The target is a DUF1413 domain-containing protein from Staphylococcus, possibly just one domain of it, and the binder is a nanobody.

Target sequence: MIKLNQVIKEALKKKTGDRFEIKELFNSDDWEKETPQHRKDLGKEFVDYVENSKDFNLIYRKSDNHKVYERL

Starting nanobody: QVQLQESGGGLVQAGGSLRLSCAASGNVSSIRQRGWYRQAPGKEREFVAAINNNGKIKYADSVKGRFTISRDNAKNTVYLQMNSLKPEDTAVYYCASSKFEYWGQGTQVTVSS

In silico complex, binder last:
Amino acid sequence: MIKLNQVIKEALKKKTGDRFEIKELFNSDDWEKETPQHRKDLGKEFVDYVENSKDFNLIYRKSDNHKVYERL
Amino acid sequence: QVQLQESGGGLVQAGGSLRLSCAASGNVSSIRQRGWYRQAPGKEREFVAAINNNGKIKYADSVKGRFTISRDNAKNTVYLQMNSLKPEDTAVYYCASSKFEYWGQGTQVTVSS
């Protein structure tokens, strides 16, 4: 099960200016094995982390509510 | 419910300065971060700067050293001081809450050469 600290670790590997969604940080097979509720929970946790972080910012909220972040 | 209103935009020569304001009204205690974003015609939205309720500040690399974000809690207003302006800073500047629940209508900044 993917955890918030793994999301942060992978996101920190992005270069300044890179844009990403959480799902792009993991192998698609591993991401798709997570339940929909767990993926939603990770999204909630990560956006809250980003609000208190200097490393990232939310740049878009897509029409399907998926969030696009930017590495700062 | 929260309303955000930007002001302070205008036309300025390159090298000049402007100060933008983002006034919040309504249930302002519900906002944990306000940020500045900008969009020029034909370009994607860019992050500029943000400040949260704990005073943590972040900037896009393109504005570091030139722009300063600050907050006046008594006025429920966030400011963006823009110095050493360049033509590439020309855009509509928007104030938004951290999860994009609330947006202002935007204020135009035009930097002439």

The site on the target spans a helical stretch carrying Val47, Asp48, Val50, Glu51 and Asn52, a loop with Ser53 and Lys54, and a strand from Phe56 to Arg61, with Arg19 and Leu72 also taking part. Numbering is sequential along each chain, so nanobody positions follow no antibody scheme. All structures and binding outcomes here are computational predictions, and none comes from an experiment.

Each candidate is built on and compared with the working design, meaning the best so far. Substitutions are always in the binder.

## Candidate 1: position 98

Changing serine 98 to asparagine in CDR3 is predicted to weaken binding greatly. The serine sits against the target's Glu51 and hydrogen bonds to it, whereas the variant has no reliable docked structure. The longer amide may not fit as the small hydroxyl does in this version of the interface. The starting design stays.

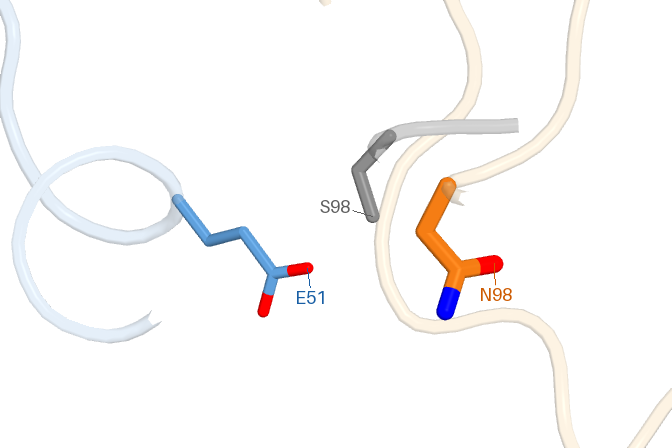
Serine 98 to asparagine near the target's Glu51, with the variant laid onto the earlier pose, the old side chain gray, the new one orange and target residues blue. The close-ups each come from a single predicted structure, whose polar contacts are dashed; the description keeps to bonds found in a majority of the models.

## Candidate 2: position 56

Lysine 56 to isoleucine in CDR2 is predicted to strengthen binding. The lysine lies along the target's Asn52, Ser53 and Lys54 and hydrogen bonds to the Asn52 backbone. Isoleucine keeps only the packing on Asn52 and Lys54, but it plausibly helps by removing a positive charge beside that target lysine. Elsewhere, the binder's Asn54 gains a hydrogen bond to target Asn52 and its Trp103 meets target Tyr60, while some framework contacts lapse. This becomes the working design.

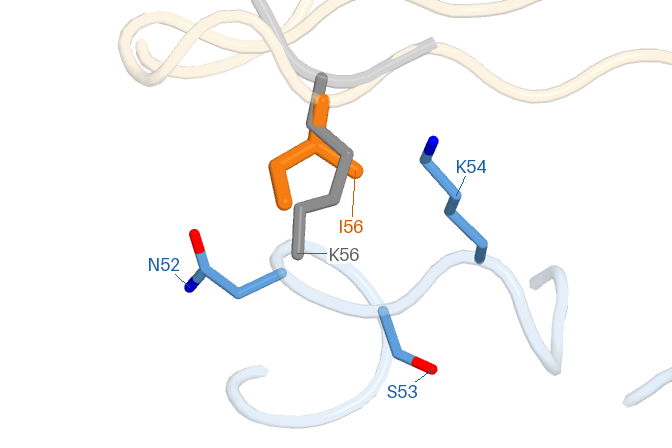
Lysine 56 to isoleucine, with the target's Asn52, Ser53 and Lys54.

## Candidate 3: positions 33, 52 and 57

Together, glutamine 33 to asparagine, asparagine 52 to leucine and isoleucine 57 to threonine weaken predicted binding. The binder's Asn52, in CDR2, hydrogen bonds to the target's Glu51 backbone and Asn52. Leucine covers that polar patch but cannot make those bonds, a possible cost even though the new Asn33 in CDR1 reaches the Glu51 backbone. Position 57 remains peripheral. None of the three is kept.

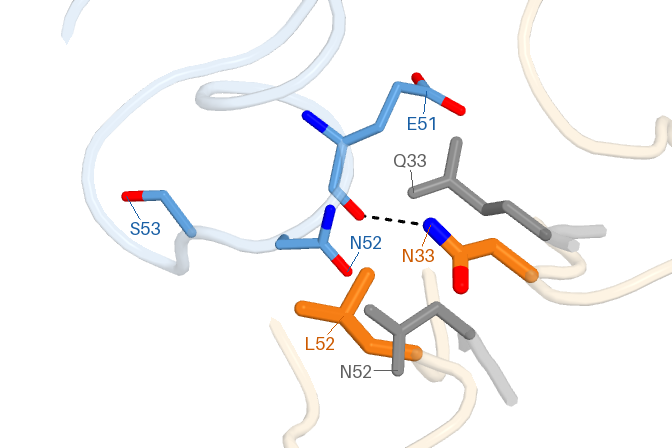
Asparagine 52 to leucine and glutamine 33 to asparagine, with the target's Glu51, Asn52 and Ser53.

## Candidate 4: positions 33, 52 and 100

With glutamine 33 to glycine, asparagine 52 to lysine and phenylalanine 100 to leucine, binding is predicted to weaken. Glycine loses a marginal contact with the target's Glu51, and lysine trades the asparagine's hydrogen bonds for a salt bridge to that glutamate. Leu100 in CDR3 preserves packing on the target's Leu58, Ile59 and Tyr60 and adds Arg61. The lost hydrogen bonds are a suspect, but no substitution is isolated, and the set is dropped.

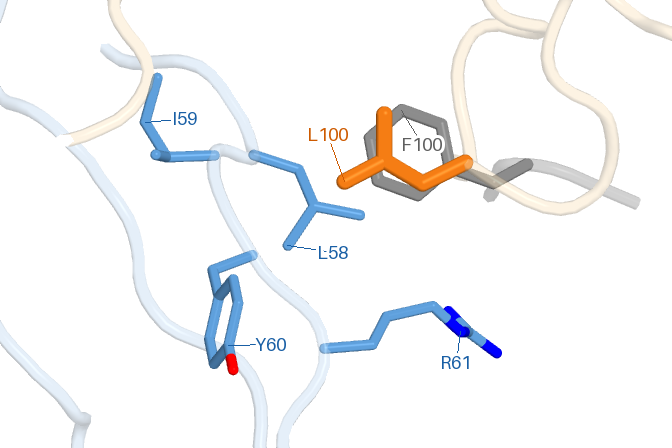
Phenylalanine 100 to leucine, with the target's Leu58, Ile59, Tyr60 and Arg61.

## Candidate 5: position 57

Isoleucine 57 to threonine alone leaves predicted binding essentially unchanged. Either CDR2 side chain only grazes the target's Lys54, and a hydrogen bond from binder Asn54 to target Asn52 disappears at no evident cost. This suggests that candidate 3 suffers from its other substitutions. The working design stays as it is.

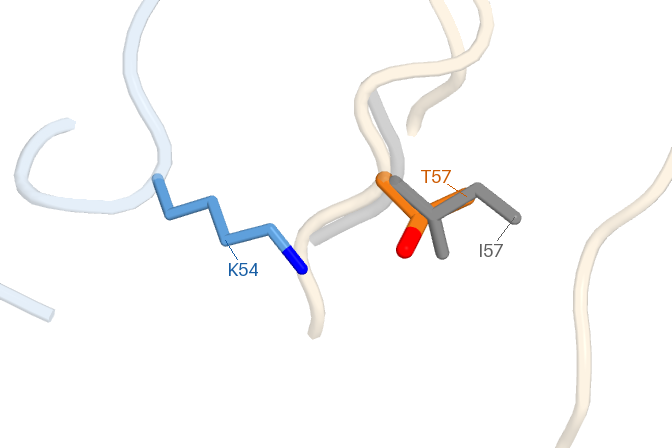
Isoleucine 57 to threonine beside the target's Lys54.

## Candidate 6: position 58

Lysine 58 to methionine in CDR2 brings a steep fall in predicted binding. The lysine hydrogen bonds to the backbone of the target's Val50, Ser53 and Phe56 and rests against Leu72. Methionine has similar reach but no ammonium group to offer backbone carbonyls, which probably explains why no convincing complex emerges. Lysine is retained.

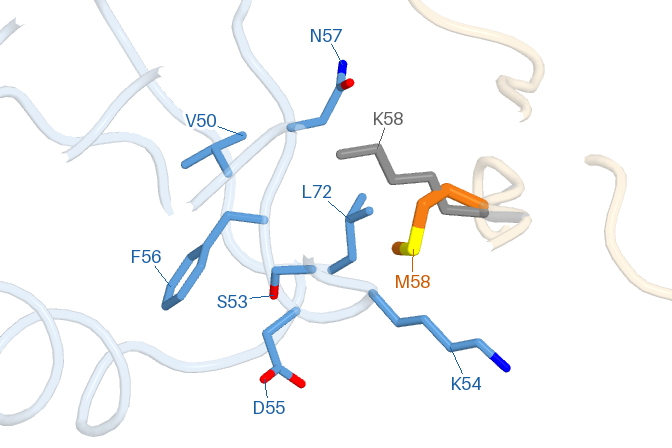
Lysine 58 to methionine, laid onto the earlier pose, with target residues including Val50, Ser53, Phe56 and Leu72.

## Candidate 7: positions 98 and 100

Pairing serine 98 to asparagine with phenylalanine 100 to glycine is predicted to weaken binding severely. The variant cannot be placed with confidence. Ser98 only brushes the target's Glu51 in this working design, but Phe100 covers its Leu58, Ile59 and Tyr60. Glycine removes that cover and may loosen CDR3, although the asparagine could share the blame. Both are discarded.

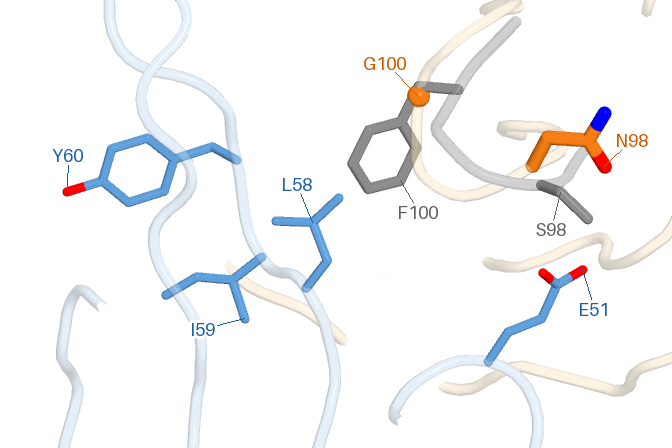
Phenylalanine 100 to glycine and serine 98 to asparagine, with the target's Glu51, Leu58, Ile59 and Tyr60.

## Candidate 8: positions 57, 99 and 100

The combination of isoleucine 57 to valine, lysine 99 to methionine and phenylalanine 100 to valine is expected to weaken binding. In CDR3, Met99 still touches the target's Val47 but gives up the lysine's salt bridge to Asp48. Val100 meets the target's Arg61 while losing Ile59, and position 57 stays marginal. Either the missing charge or the smaller hydrophobic group could be responsible. The working design is unchanged.

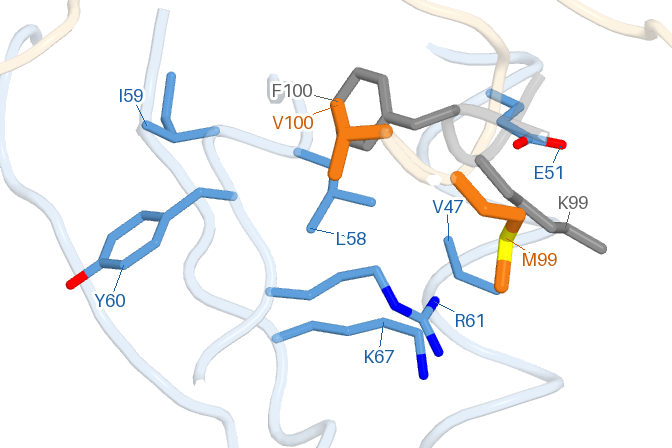
Lysine 99 to methionine and phenylalanine 100 to valine, with target residues including Val47, Leu58, Ile59, Tyr60 and Arg61.

## Candidate 9: positions 32, 57 and 100

Together, arginine 32 to asparagine, isoleucine 57 to threonine and phenylalanine 100 to leucine strengthen predicted binding. Arg32 in CDR1 forms salt bridges with the target's Asp48 and Glu51 in the starting design, but has no stable partner in the working one. Asparagine lightly touches target Glu51 and Asn52, and the neighbouring binder Gln33 now packs on Glu51 and hydrogen bonds to target Asn57. Leu100 extends its packing along the target strand to Arg61.

Thr57 is still peripheral and makes little difference alone, so the gain probably comes from position 32, position 100 or both. All three substitutions are carried forward.

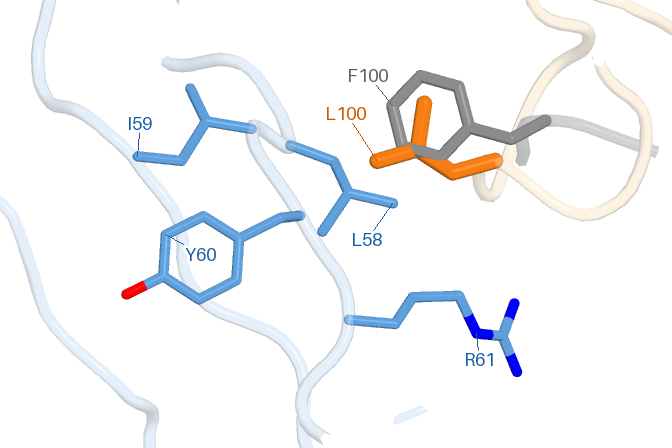
Phenylalanine 100 to leucine against the target's Leu58, Ile59, Tyr60 and Arg61.

## Candidate 10: position 98

On this working design, serine 98 to asparagine is predicted to strengthen binding. The serine's hydrogen bond and packing with the target's Glu51 give way to a faint contact with Arg61, which does not explain the gain. The contrast with candidate 1 shows that a substitution's effect can depend on its surroundings, here changed at binder positions 32, 56, 57 and 100. Asn98 is kept.

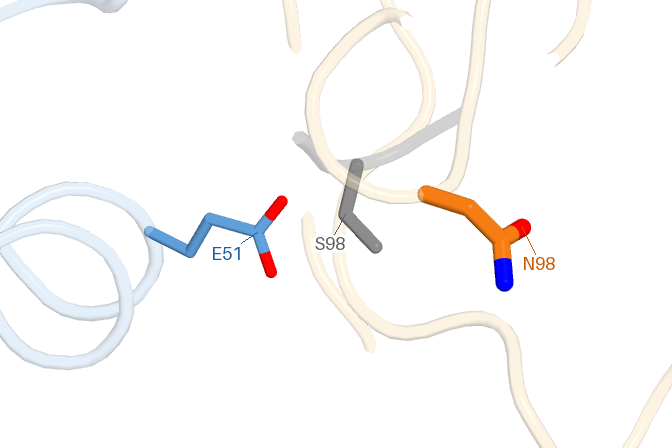
Serine 98 to asparagine, with the target's Glu51.

## Candidate 11: positions 54 and 101

Predicted binding strengthens with asparagine 54 to threonine and glutamate 101 to alanine. Position 54 in CDR2 goes from skimming the target's Asn52 to having no lasting contact, while position 101 in CDR3 stays at the fringe of target Arg61. These contacts offer no clear reason, though removing a negative charge might suit a site containing Asp48 and Glu51. Both join the working design.

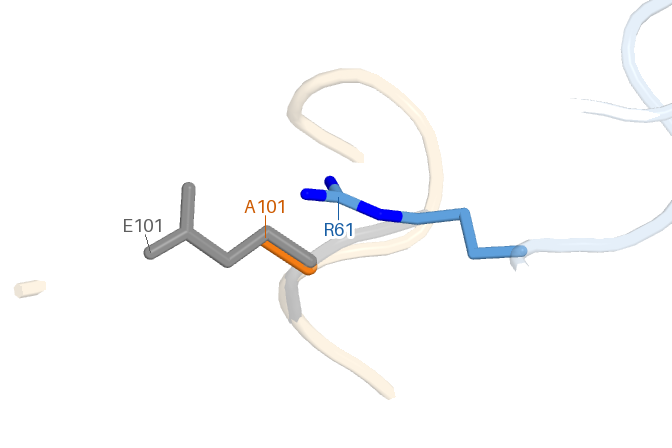
Glutamate 101 to alanine near the target's Arg61.

## Candidate 12: positions 58 and 100

Lysine 58 to threonine with leucine 100 to tryptophan is predicted to weaken binding drastically. No dependable pose remains. Threonine is probably too short to reach the backbone of the target's Val50, Ser53 and Phe56, and tryptophan may crowd the strand where leucine fits. Their effects cannot be separated, and neither is kept.

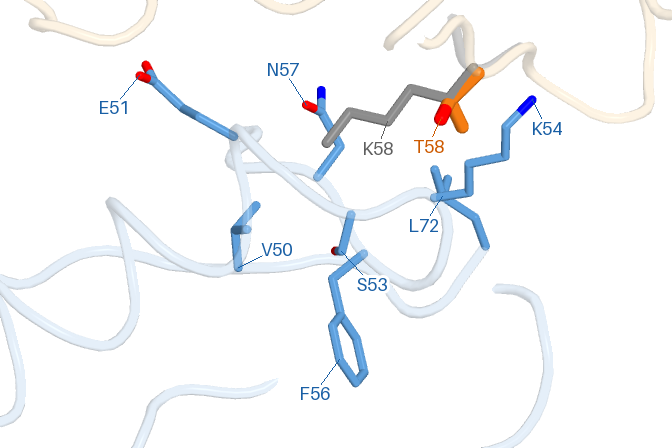
Lysine 58 to threonine, laid onto the earlier pose, with target residues including Val50, Ser53 and Phe56.

## Candidate 13: positions 98 and 100

Changing asparagine 98 to leucine and leucine 100 to tyrosine weakens computed binding. Leu98 takes over packing on the target's Leu58 and Ile59 and makes a backbone hydrogen bond to Arg61, while Tyr100 is left with just a glancing contact with that arginine. The binder's Asn32 and Lys99 also lose a hydrogen bond and a salt bridge, respectively, to target Glu51. CDR3 seems to shift at the expense of these polar contacts, and the pair is set aside.

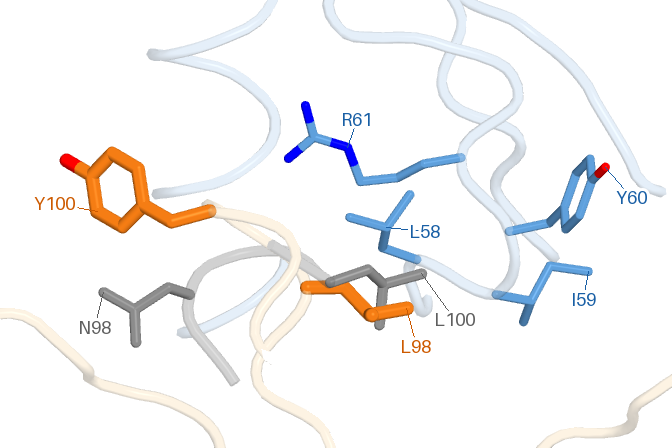
Leucine 100 to tyrosine and asparagine 98 to leucine, with the old binder laid onto the new pose and the target's Leu58 through Arg61 drawn.

## Candidate 14: position 33

Glutamine 33 to tyrosine is predicted to weaken binding substantially. Like glutamine, tyrosine packs on the target's Glu51 and hydrogen bonds to Asn57. Around it, however, the binder's Asn32 and Asn52 lose their hydrogen bonds to Glu51, and its Ile56 loses contact with target Asn52. The ring may keep its own contacts by displacing its neighbours. Glutamine stays.

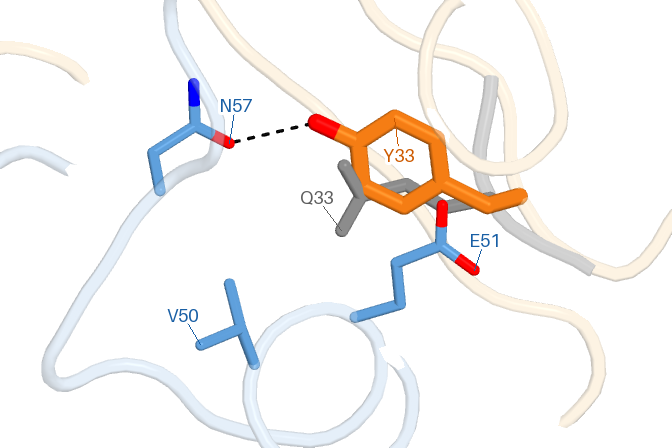
Glutamine 33 to tyrosine, with the target's Val50, Glu51 and Asn57.

## Candidate 15: positions 32 and 58

Asparagine 32 to leucine plus lysine 58 to threonine gives far weaker predicted binding. The complex is too uncertain to read. Leucine cannot reproduce the asparagine's hydrogen bond to the target's Glu51, and threonine again lacks the lysine's reach and charge. Candidate 6 suggests that losing the lysine could be enough, so this says little about position 32. Neither is adopted.

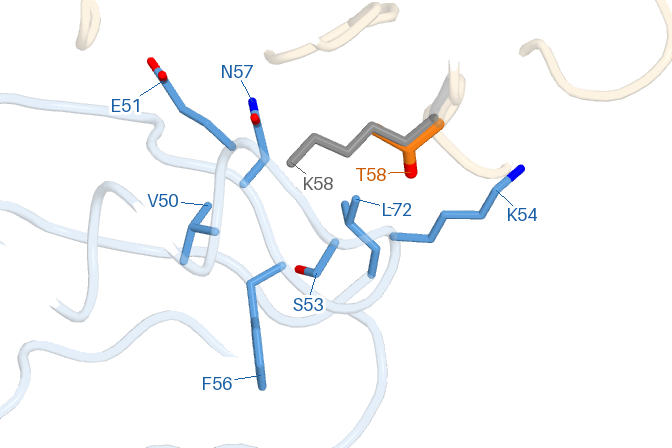
Lysine 58 to threonine, overlaid on the earlier pose, with target residues including Val50, Glu51, Ser53 and Phe56.

## Candidate 16: position 58

Lysine 58 to arginine is predicted to weaken binding sharply. Arginine keeps the charge and the hydrogen bonds to the target's Val50 and Phe56 backbone, but loses the one to Ser53 and the packing on Asn57. The binder's Gln33 also lets go of target Asn57, and its Leu100 of Arg61, and new framework contacts do not compensate. The site appears to suit a compact ammonium group better than a broad, flat guanidinium, and lysine remains.

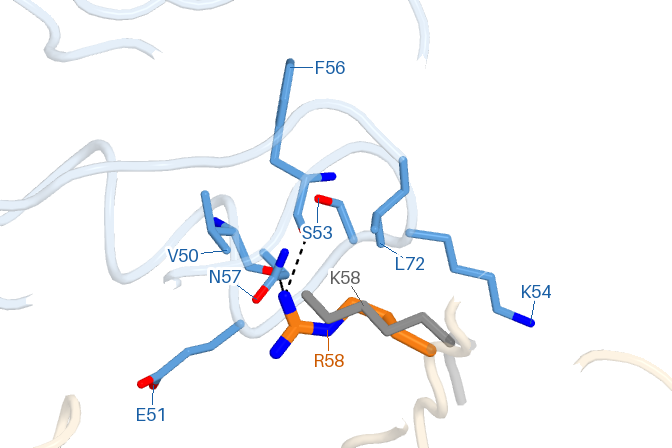
Lysine 58 to arginine, with target residues including Val50, Ser53, Phe56 and Asn57.

## Candidate 17: position 52

A large drop in predicted binding follows asparagine 52 to arginine. The asparagine's hydrogen bonds to the target's Glu51 backbone and Asn52 are replaced by no trustworthy arrangement at all. Despite the nearby glutamate, this position seems to need a short polar group, consistent with the leucine and lysine variants. Asparagine is retained.

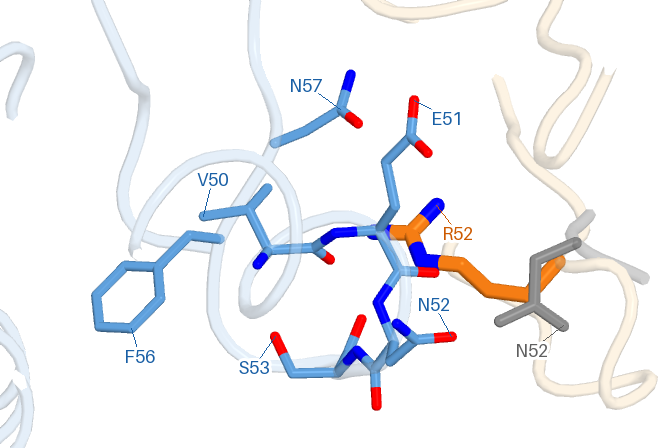
Asparagine 52 to arginine, laid onto the earlier pose, with target residues including Glu51 and Asn52.

## Candidate 18: positions 52, 56 and 58

Combining asparagine 52 to phenylalanine, isoleucine 56 to leucine and lysine 58 to tyrosine is predicted to weaken binding heavily. There is no credible docked model. Rings replace the CDR2 side chains that hydrogen bond to the target backbone between Val50 and Phe56, which is the likely problem. The milder swap at position 56, beside target Asn52 and Lys54, cannot be judged separately. None is kept.

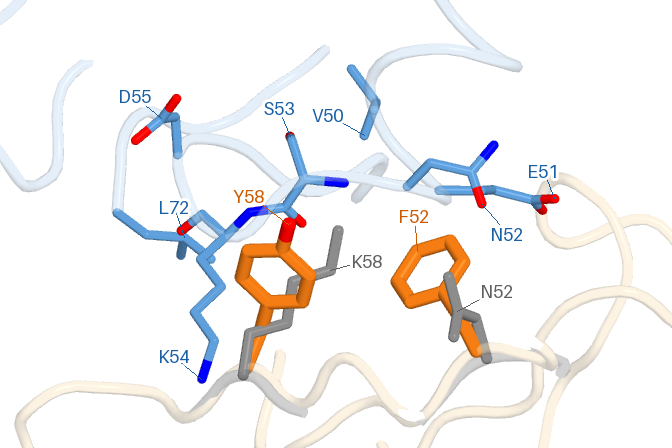
Lysine 58 to tyrosine and asparagine 52 to phenylalanine, laid onto the earlier pose, with the target's Val50 through Asp55 and Leu72.

## The resulting design

Candidate 11 is the best overall, with a confidently modelled interface and much stronger predicted binding than the start. It carries Asn32, Thr54, Ile56, Thr57, Asn98, Leu100 and Ala101.

Final nanobody: QVQLQESGGGLVQAGGSLRLSCAASGNVSSINQRGWYRQAPGKEREFVAAINNTGITKYADSVKGRFTISRDNAKNTVYLQMNSLKPEDTAVYYCASNKLAYWGQGTQVTVSS

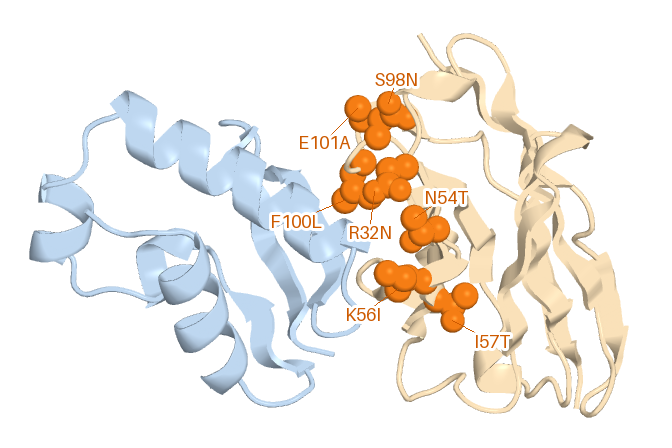
The whole final complex, with the target pale blue, the binder pale orange and side chains that differ from the start as orange spheres.

## What this target wants

The predictions favor precise polar contacts from CDR2. The binder's Lys58 feeds hydrogen bonds to the backbone of target Val50, Ser53 and Phe56, and its Asn52 pairs with the target's Glu51 backbone and Asn52. Beside them, uncharged Ile56 suits the surface by target Lys54. In CDR1, the amides of Asn32 and Gln33 engage target Glu51, with Gln33 also reaching Asn57.

In CDR3, the models favor a positive side chain at 99, facing the target's Asp48 and Glu51, and a medium-sized hydrophobic one such as leucine at 100, lying along target Leu58 to Arg61. That evidence is less direct, since neither position is changed alone. The framework supports both loops, with binder Tyr37 and Phe47 meeting target Asn57 and binder Glu44 pairing with target Arg19.

The predictions argue against replacing the binder's Lys58, even with arginine, against long or hydrophobic residues at 52, and against a bulky ring at 33. Glycine, valine, tyrosine and tryptophan at 100 appear only in combinations that fare worse. Binder positions 54, 57 and 101 have room for change, while any choice at 98 needs checking against the rest of the design.